Substitutions in a minibinder against a PUA-like domain

The surface our binder covers has three parts: a helix where hydrophobic side chains lie beside glutamates, an exposed strand edge with a loop nearby, and a patch of mixed charge. It belongs to the rRNA small subunit methyltransferase F RNA-binding PUA-like domain-containing protein of Candidatus Pacearchaeota.

Here is the target sequence, which may be one domain of that protein: MRINFIKSGEKKKLLKDLNETFGIKEIKHVLLETGKGKVRGFTGSMNREELEELAEIARVETIGLYLFRKEDRGELRLGLDGCHAFGEQIDKNVIEIEDVEKWMKGEDLIVEEDYGMKVVANNGDLLGCGKSTGEKLVNFVPKERRIRRS

And here is the starting minibinder, 70 residues long: MTRPERFLRIAEGAIQSLRETPGDHLIVRAEFDESEMSEAGRAAYAEFRRLAAESERRRRERDERIFLGR

Here is the predicted structure of the unmutated complex.
Amino acid sequence: MRINFIKSGEKKKLLKDLNETFGIKEIKHVLLETGKGKVRGFTGSMNREELEELAEIARVETIGLYLFRKEDRGELRLGLDGCHAFGEQIDKNVIEIEDVEKWMKGEDLIVEEDYGMKVVANNGDLLGCGKSTGEKLVNFVPKERRIRRS
Amino acid sequence: MTRPERFLRIAEGAIQSLRETPGDHLIVRAEFDESEMSEAGRAAYAEFRRLAAESERRRRERDERIFLGR
């Protein structure tokens, strides 16, 4: 695996966008870009050189938590782990929902929220990211993280 | 430094990282030339894989707890 580390300049631009959308003030992770605009973050004690050495002697498939994704038009959408990793820093575009079960099963919700990316919350828990169309919140909870039992 | 010694050092660093920083993930799906691993290296790699899997399991358990704790 070639590890594509995100340089400090791009990290600063990404943080500016995350701040404007979600209120996130800092990214303490080392950022890695993967396919399809996905950005992963790593805060382990292994440094960049050690991670690169690992990749030279093994076929590495994944390093770090999936934090967020760059969408085609430049919007950033948080992954579920990204919501949890940023945690209390997220203070903009947060909407409270009541039907956690419906949301965590992967269903879209009927909402009355302004257009754009939203972080979904219930009683202090962050439940991932969605996009409001004005009347519908499109569910971005990954299929593998969805619940199937009720 | 030989390749087995280099791998052992890297694997031990990754193990220590996972133990010291719960919630960090180093998920490795690897195909590896076993002829370059010492017995200690293979043991370290197996331990690393167990810790990485445990970290993933803890993440899934956190999701389930959030759902049940509402």

Every structure here is computed, and every effect comes from comparing predicted interfaces, with nothing measured. The binder's first helix lies against the target's helix and loop, a loop and strand follow the strand edge, and its second helix reaches the charged patch. Each step makes substitutions in the best binder so far, the incumbent, and is judged against it.

We begin with leucine in place of Ser17, a first-helix residue that touches target Gly44 and hydrogen-bonds to the Ser45 backbone. According to the prediction, the binder holds about as well as before, so the incumbent stays. Leucine meets target Phe42, Gly44 and Met46 while binder Glu20 takes over the hydrogen bond, perhaps an even trade.

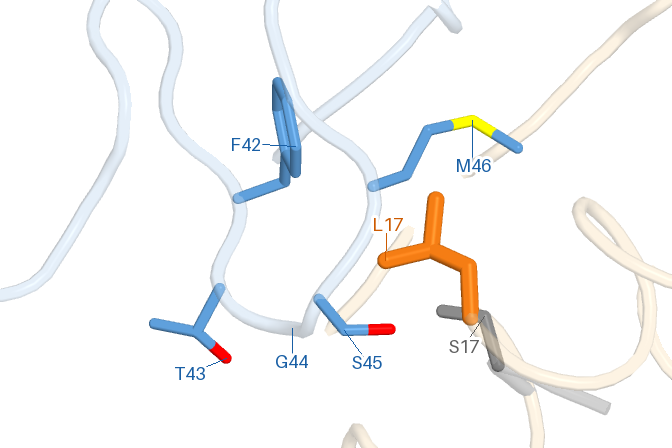
Leucine (orange) in place of Ser17 (gray), with target residues Phe42 through Met46 in blue. Only one of the repeated predictions is pictured each time, with dashes for its possible hydrogen bonds; the description keeps to bonds found in a majority of the models.

Next come leucine in place of Arg6, tryptophan in place of Phe32 and leucine in place of Arg70. On the target, the first old residue pairs with Glu53 and Glu56, the second covers Ile57 and Ala58, and the third touches Val100. In silico, affinity should hardly change, and none is kept. Tryptophan reaches target Leu54, possibly offsetting the lost salt bridges.

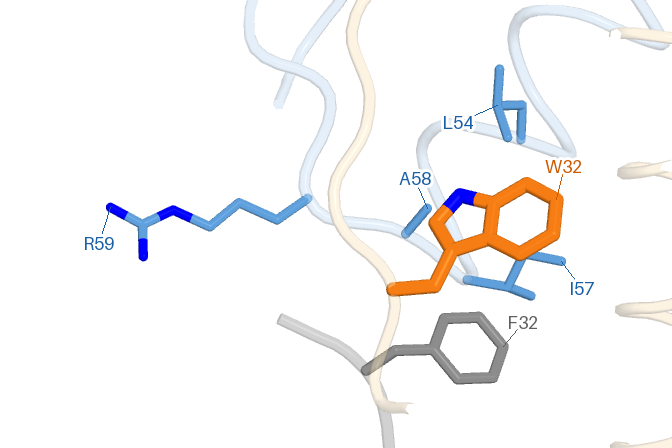
Tryptophan in place of Phe32, beside target Leu54, Ile57 and Ala58.

Now take leucine in place of Ala14, which grazes target Met46, with valine in place of Arg62, which rests against target His84. The predicted hold is far tighter, and this becomes the incumbent. Leu14 reaches from the first helix to target Met46 and Leu54, while Val62 hardly meets His84. Filling hydrophobic space is the likely explanation, although neither substitution is tested alone.

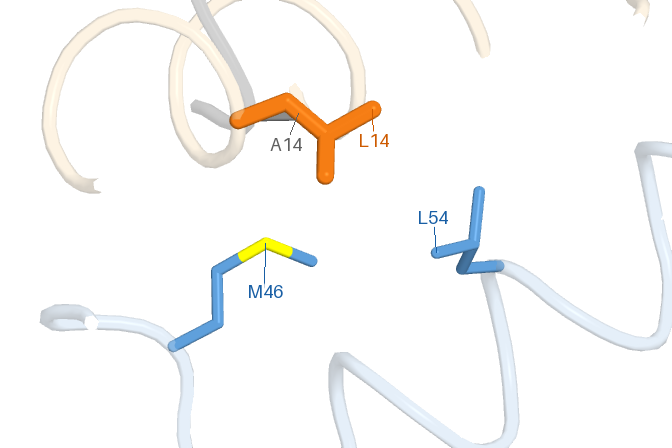
Leucine in place of Ala14, with target Met46 and Leu54.

In the first helix we try isoleucine in place of Phe7, which lies against target Ile57. This variant is a stronger binder in the model and becomes the incumbent. Isoleucine only brushes Ile57, and binder Arg3 now settles there, so the smaller side chain may let the helix sit better.

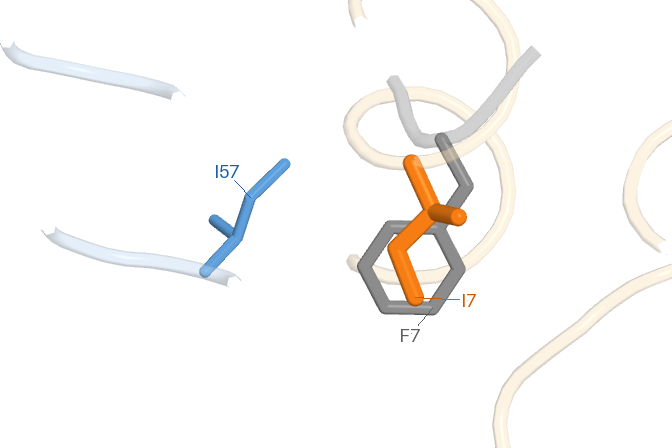
Isoleucine in place of Phe7, next to target Ile57.

The next step puts phenylalanine in place of both Arg6 and Ile10, and serine in place of Arg70. Arg6 pairs with the target's glutamates, Ile10 nestles among target Met46, Leu54 and Ile57, and Arg70 now bonds to target Asn122 and Asp125. Predicted binding deteriorates sharply. Phe10 keeps the same neighbours, but both arginines' salt bridges disappear, so lost charge pairing or crowding could be responsible.

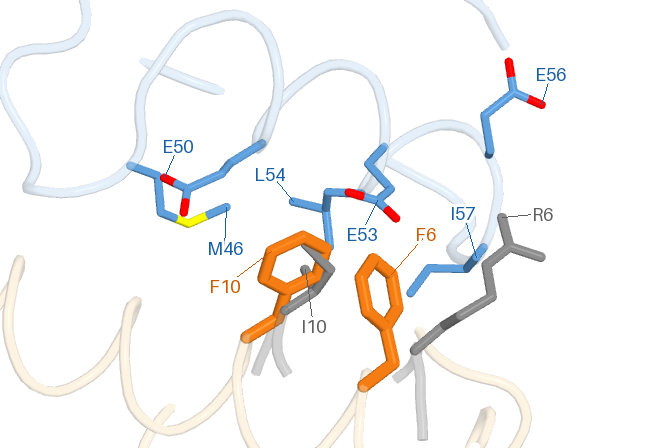
Phenylalanine in place of Ile10 and of Arg6, with target Met46, Glu53, Leu54, Glu56 and Ile57.

Consider glutamine in place of Ser17, tyrosine in place of Glu20 and leucine in place of Ile27. Ser17 hydrogen-bonds to target Ser45 and Met46, Glu20 skims Ser45, and Ile27 shares a backbone hydrogen bond with target Gly64. The computed result is a large loss in affinity. Leu27 keeps its bond, Tyr20 finds no steady partner, and Gln17 loses serine's hydrogen bonds. Unlike in the first step, no Glu20 remains to compensate, which may matter.

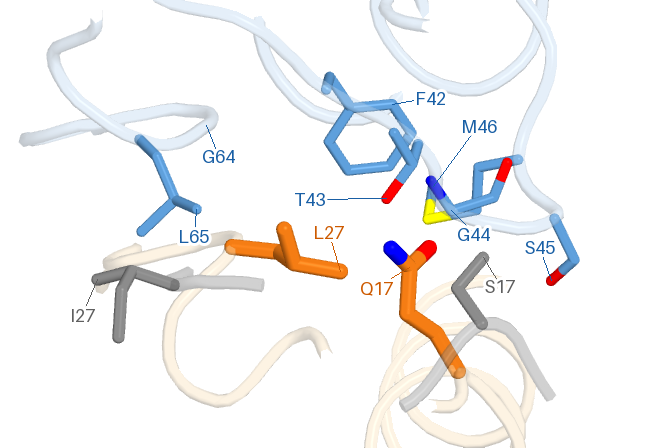
Glutamine in place of Ser17 and leucine in place of Ile27, near target Phe42, Gly44, Ser45 and Gly64.

We then try tyrosine in place of that same hydrogen-bonding Ser17, with asparagine in place of Arg65, which lightly touches target Asp125. According to the prediction, the binder holds far less well. Tyrosine spreads over the target's loop and bonds to the Thr43 backbone, but Asn65 makes no steady contact and binder Ile10 loses target Met46. Possibly the ring nudges the helix aside.

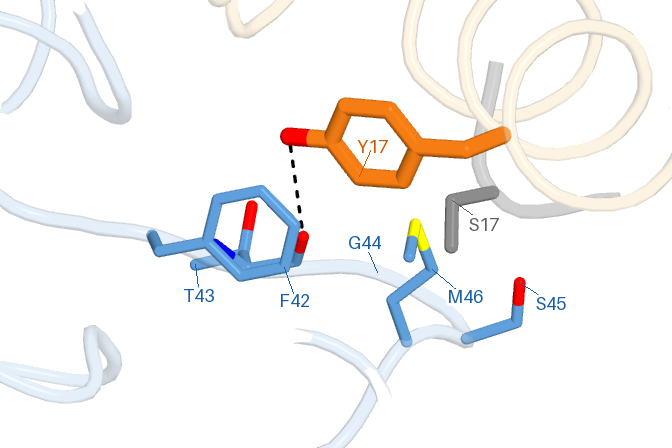
Tyrosine in place of Ser17, with target Phe42 through Met46.

Here we have phenylalanine in place of Ile7, tyrosine in place of Gln16 and leucine in place of Ile27. The old residues respectively graze target Ile57, graze Ser45 and bond to Gly64. In silico, this should lower affinity. The new side chains lie against target Ile57, Ser45 and Thr62, so added contact is no guarantee; undoing the earlier gain at position 7 plausibly contributes.

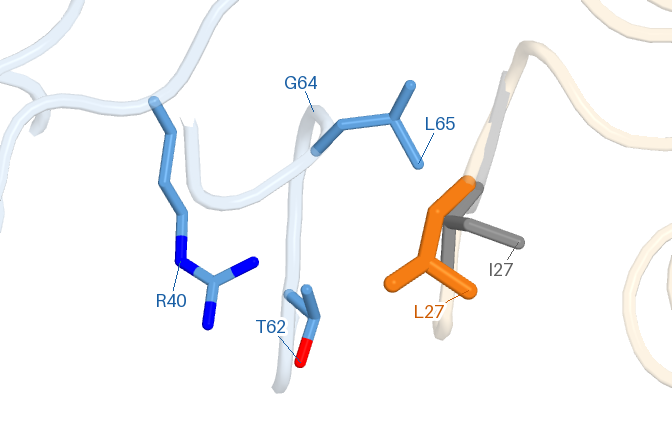
Leucine in place of Ile27, among target Arg40, Thr62, Gly64 and Leu65.

Next is methionine in place of Arg3, which touches target Ile57 and hydrogen-bonds to its backbone. The modelled hold stays about as it was, and so does the incumbent. Methionine keeps the contact without the bond, suggesting that the bond is dispensable.

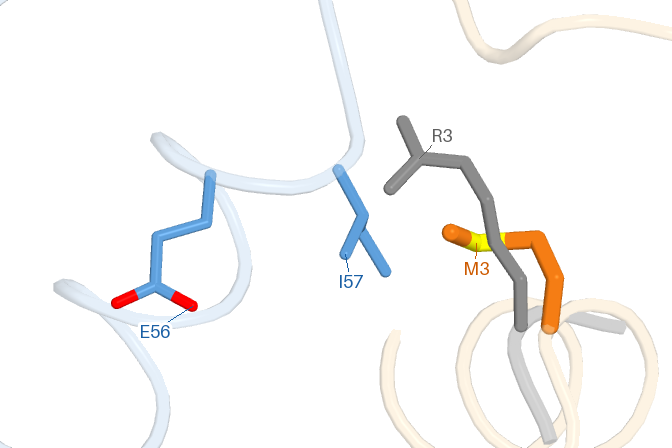
Methionine in place of Arg3, beside target Glu56 and Ile57.

Along the binder's loop and strand, we put serine in place of Thr21, valine in place of Ile27 and isoleucine in place of Val28. Thr21 skims target Thr43 and Gly44, Ile27 bonds to target Gly64, and Val28 skims target Phe42, Thr62 and Ile63. The variant is predicted to be a weaker binder. The backbone bond survives and Ile28 leans on Phe42, so the new contacts do not explain the loss.

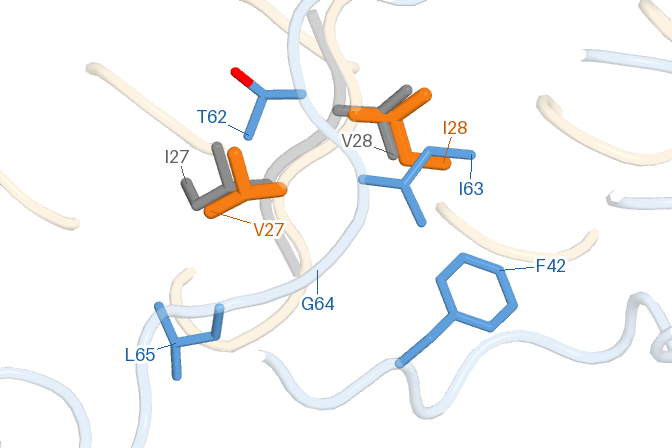
Valine in place of Ile27 and isoleucine in place of Val28, with target Phe42, Thr62 and Leu65.

On the strand we try phenylalanine in place of Glu31, which holds target Arg59 by a backbone hydrogen bond and a salt bridge. Binding is expected to persist about unchanged, and the incumbent stays. The backbone bond remains, and the ring's contact with target Arg59 and Glu61 may make up for lost charge pairing.

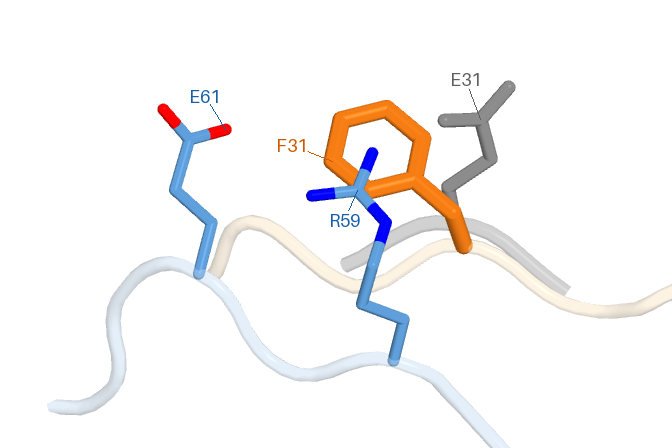
Phenylalanine in place of Glu31, beside target Arg59 and Glu61.

Now glutamate goes in place of both Val28, near target Phe42, and Asp63, which pairs with target Arg145. The computed result is a large drop in affinity. Glu63 keeps the salt bridge but approaches the like charge of target Asp81, Glu28 has no steady contact, and the backbone bond to target Gly64 goes. Either repulsion or a charge in hydrophobic surroundings could be the cause.

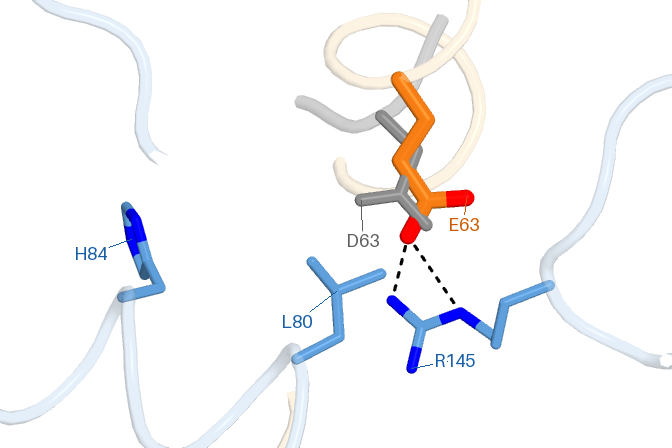
Glutamate in place of Asp63, with target Leu80, His84 and Arg145.

This step combines isoleucine in place of Val28, proline in place of Glu31 and isoleucine in place of binder Arg59. The old residues respectively graze target Phe42, bond to target Arg59 and pair with target Asp81. According to the prediction, the binder holds far worse. Ile28 gains contact with Phe42, but proline has no backbone hydrogen to donate and Ile59 cannot form a salt bridge; both losses may count.

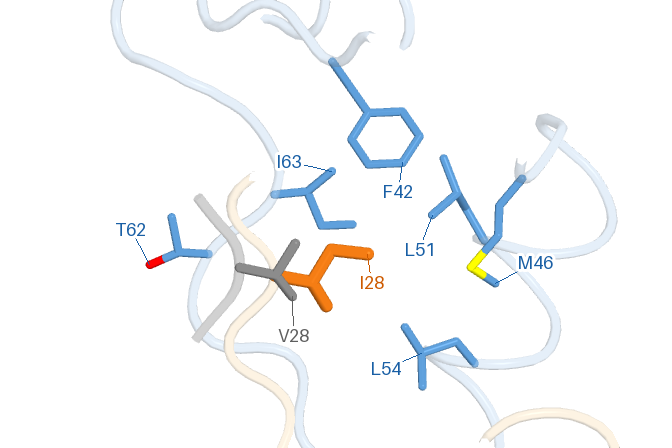
Isoleucine in place of Val28, among target Phe42, Met46, Leu54 and Ile63.

Then comes serine in place of Glu20, which only brushes target Ser45. In silico, this should leave affinity about the same, and it is not kept. Serine makes no steady contact, suggesting that this position matters little while binder Ser17 is present.

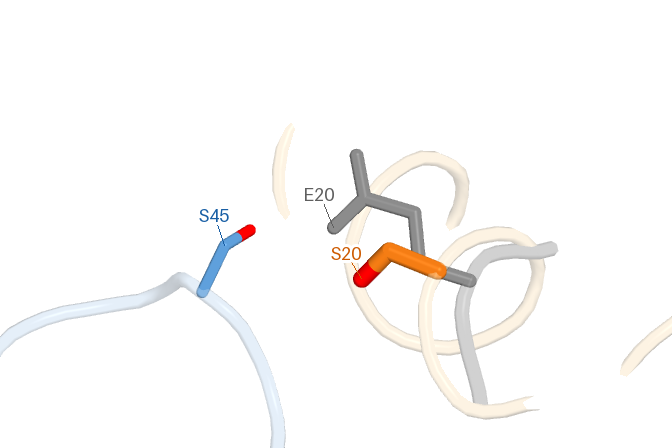
Serine in place of Glu20, near target Ser45.

We move to tryptophan in place of Ile10, leucine in place of His25 and tyrosine in place of Arg70. Ile10 sits against the target's helix, His25 touches target Ala85, and Arg70 bonds to target Asn122 and Asp125. The predicted hold is far looser, and the binder cannot be placed reliably. Tryptophan may be too large for its site, but there are no dependable contacts to check.

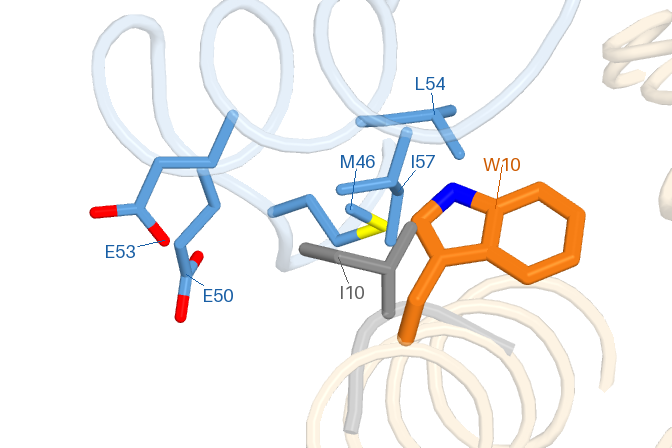
Tryptophan in place of Ile10, with target Met46, Glu50, Glu53, Leu54 and Ile57.

Take glycine in place of Leu14, proline in place of Arg65 and isoleucine in place of Phe67. On the target, the first old residue covers Met46 and Leu54, the second grazes Asp125, and the third meets Ile147. This is a far weaker binder in the model, with no trustworthy arrangement on the target. Glycine removes a hydrophobic side chain, and both glycine and proline may destabilize their helices.

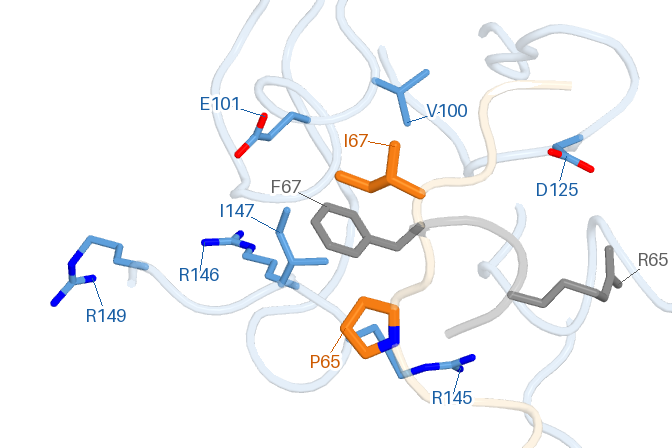
Isoleucine in place of Phe67 and proline in place of Arg65, near target Asp125, Arg145 and Ile147.

Next are threonine in place of Gln16, glycine in place of Glu20 and tyrosine in place of Ala30. The first two old residues skim target Ser45, while Ala30 sits against target Val60. Predicted binding deteriorates greatly, and the binder's position becomes uncertain. A tyrosine may not fit where alanine lies, and the other changes may weaken the helix.

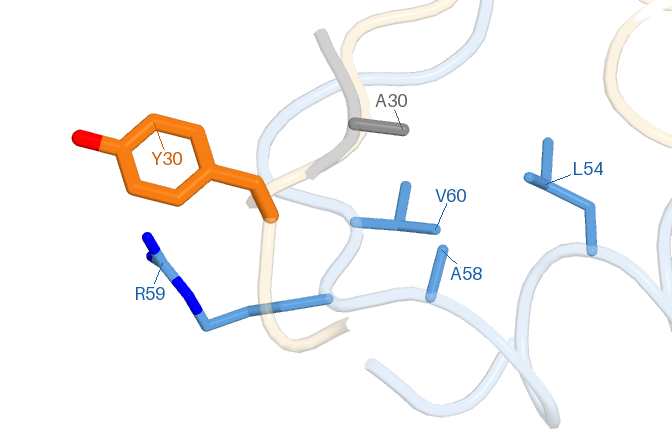
Tyrosine in place of Ala30, laid onto the incumbent's pose, with target Leu54, Ala58, Arg59 and Val60.

Now we put methionine in place of Arg3, glycine in place of Asp24 and lysine in place of binder Arg59. The old residues respectively contact target Ile57, graze target Leu65 and pair with target Asp81. The computed result is a gain in affinity, and all three are kept. The new residues have the same partners, and binder Arg9 gains a salt bridge to target Glu53. Methionine alone brings that bridge without benefit, so an easier loop turn through glycine, the lysine, or the combination may be responsible.

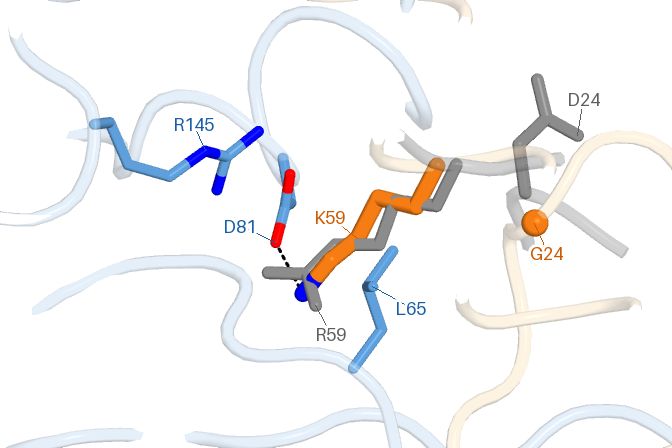
Lysine in place of binder Arg59 and glycine in place of Asp24, with target Leu65, Asp81 and Arg145.

That incumbent is the best design overall, predicted to bind far better than the start. It carries Met3, Ile7, Leu14, Gly24, Lys59 and Val62, and its sequence is: MTMPERILRIAEGLIQSLRETPGGHLIVRAEFDESEMSEAGRAAYAEFRRLAAESERRKREVDERIFLGR

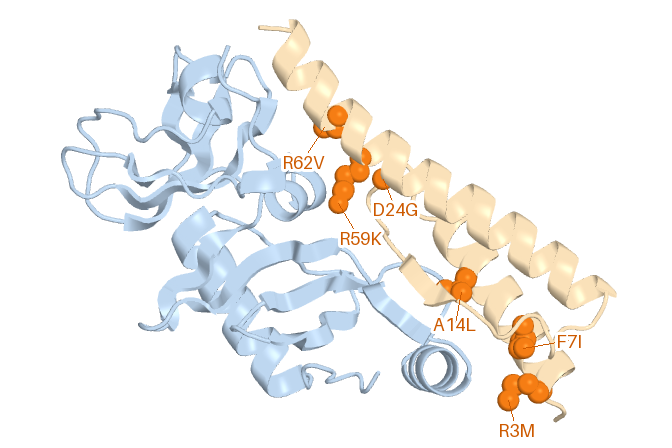
The whole final complex, with the target pale blue, the binder pale orange and the side chains that differ from the start as orange spheres.

So what does this target want? The predictions favor medium-sized aliphatic side chains at binder positions 10 and 14, over target Met46 and Leu54, and isoleucine over phenylalanine at 7. The favored design borders these with Arg6 and Arg9 facing the target's glutamates, and Phe32 against the same target helix. Serine suits position 17, where leucine is also tolerated in the starting design. Along the strand edge, the predictions favor backbone hydrogen bonds from binder positions 27, 29 and 31, with small nonpolar residues at 28 and 30. At the charged patch, they favor positive side chains at binder positions 59 and 70, for target Asp81 and Asp125, and aspartate at 63 for target Arg145.

The warnings are less certain, because they come from combined substitutions. The predictions lean against aromatic bulk at binder positions 10, 17 and 30, a charge at 28, proline in the paired strand, and glycine or proline within the helices.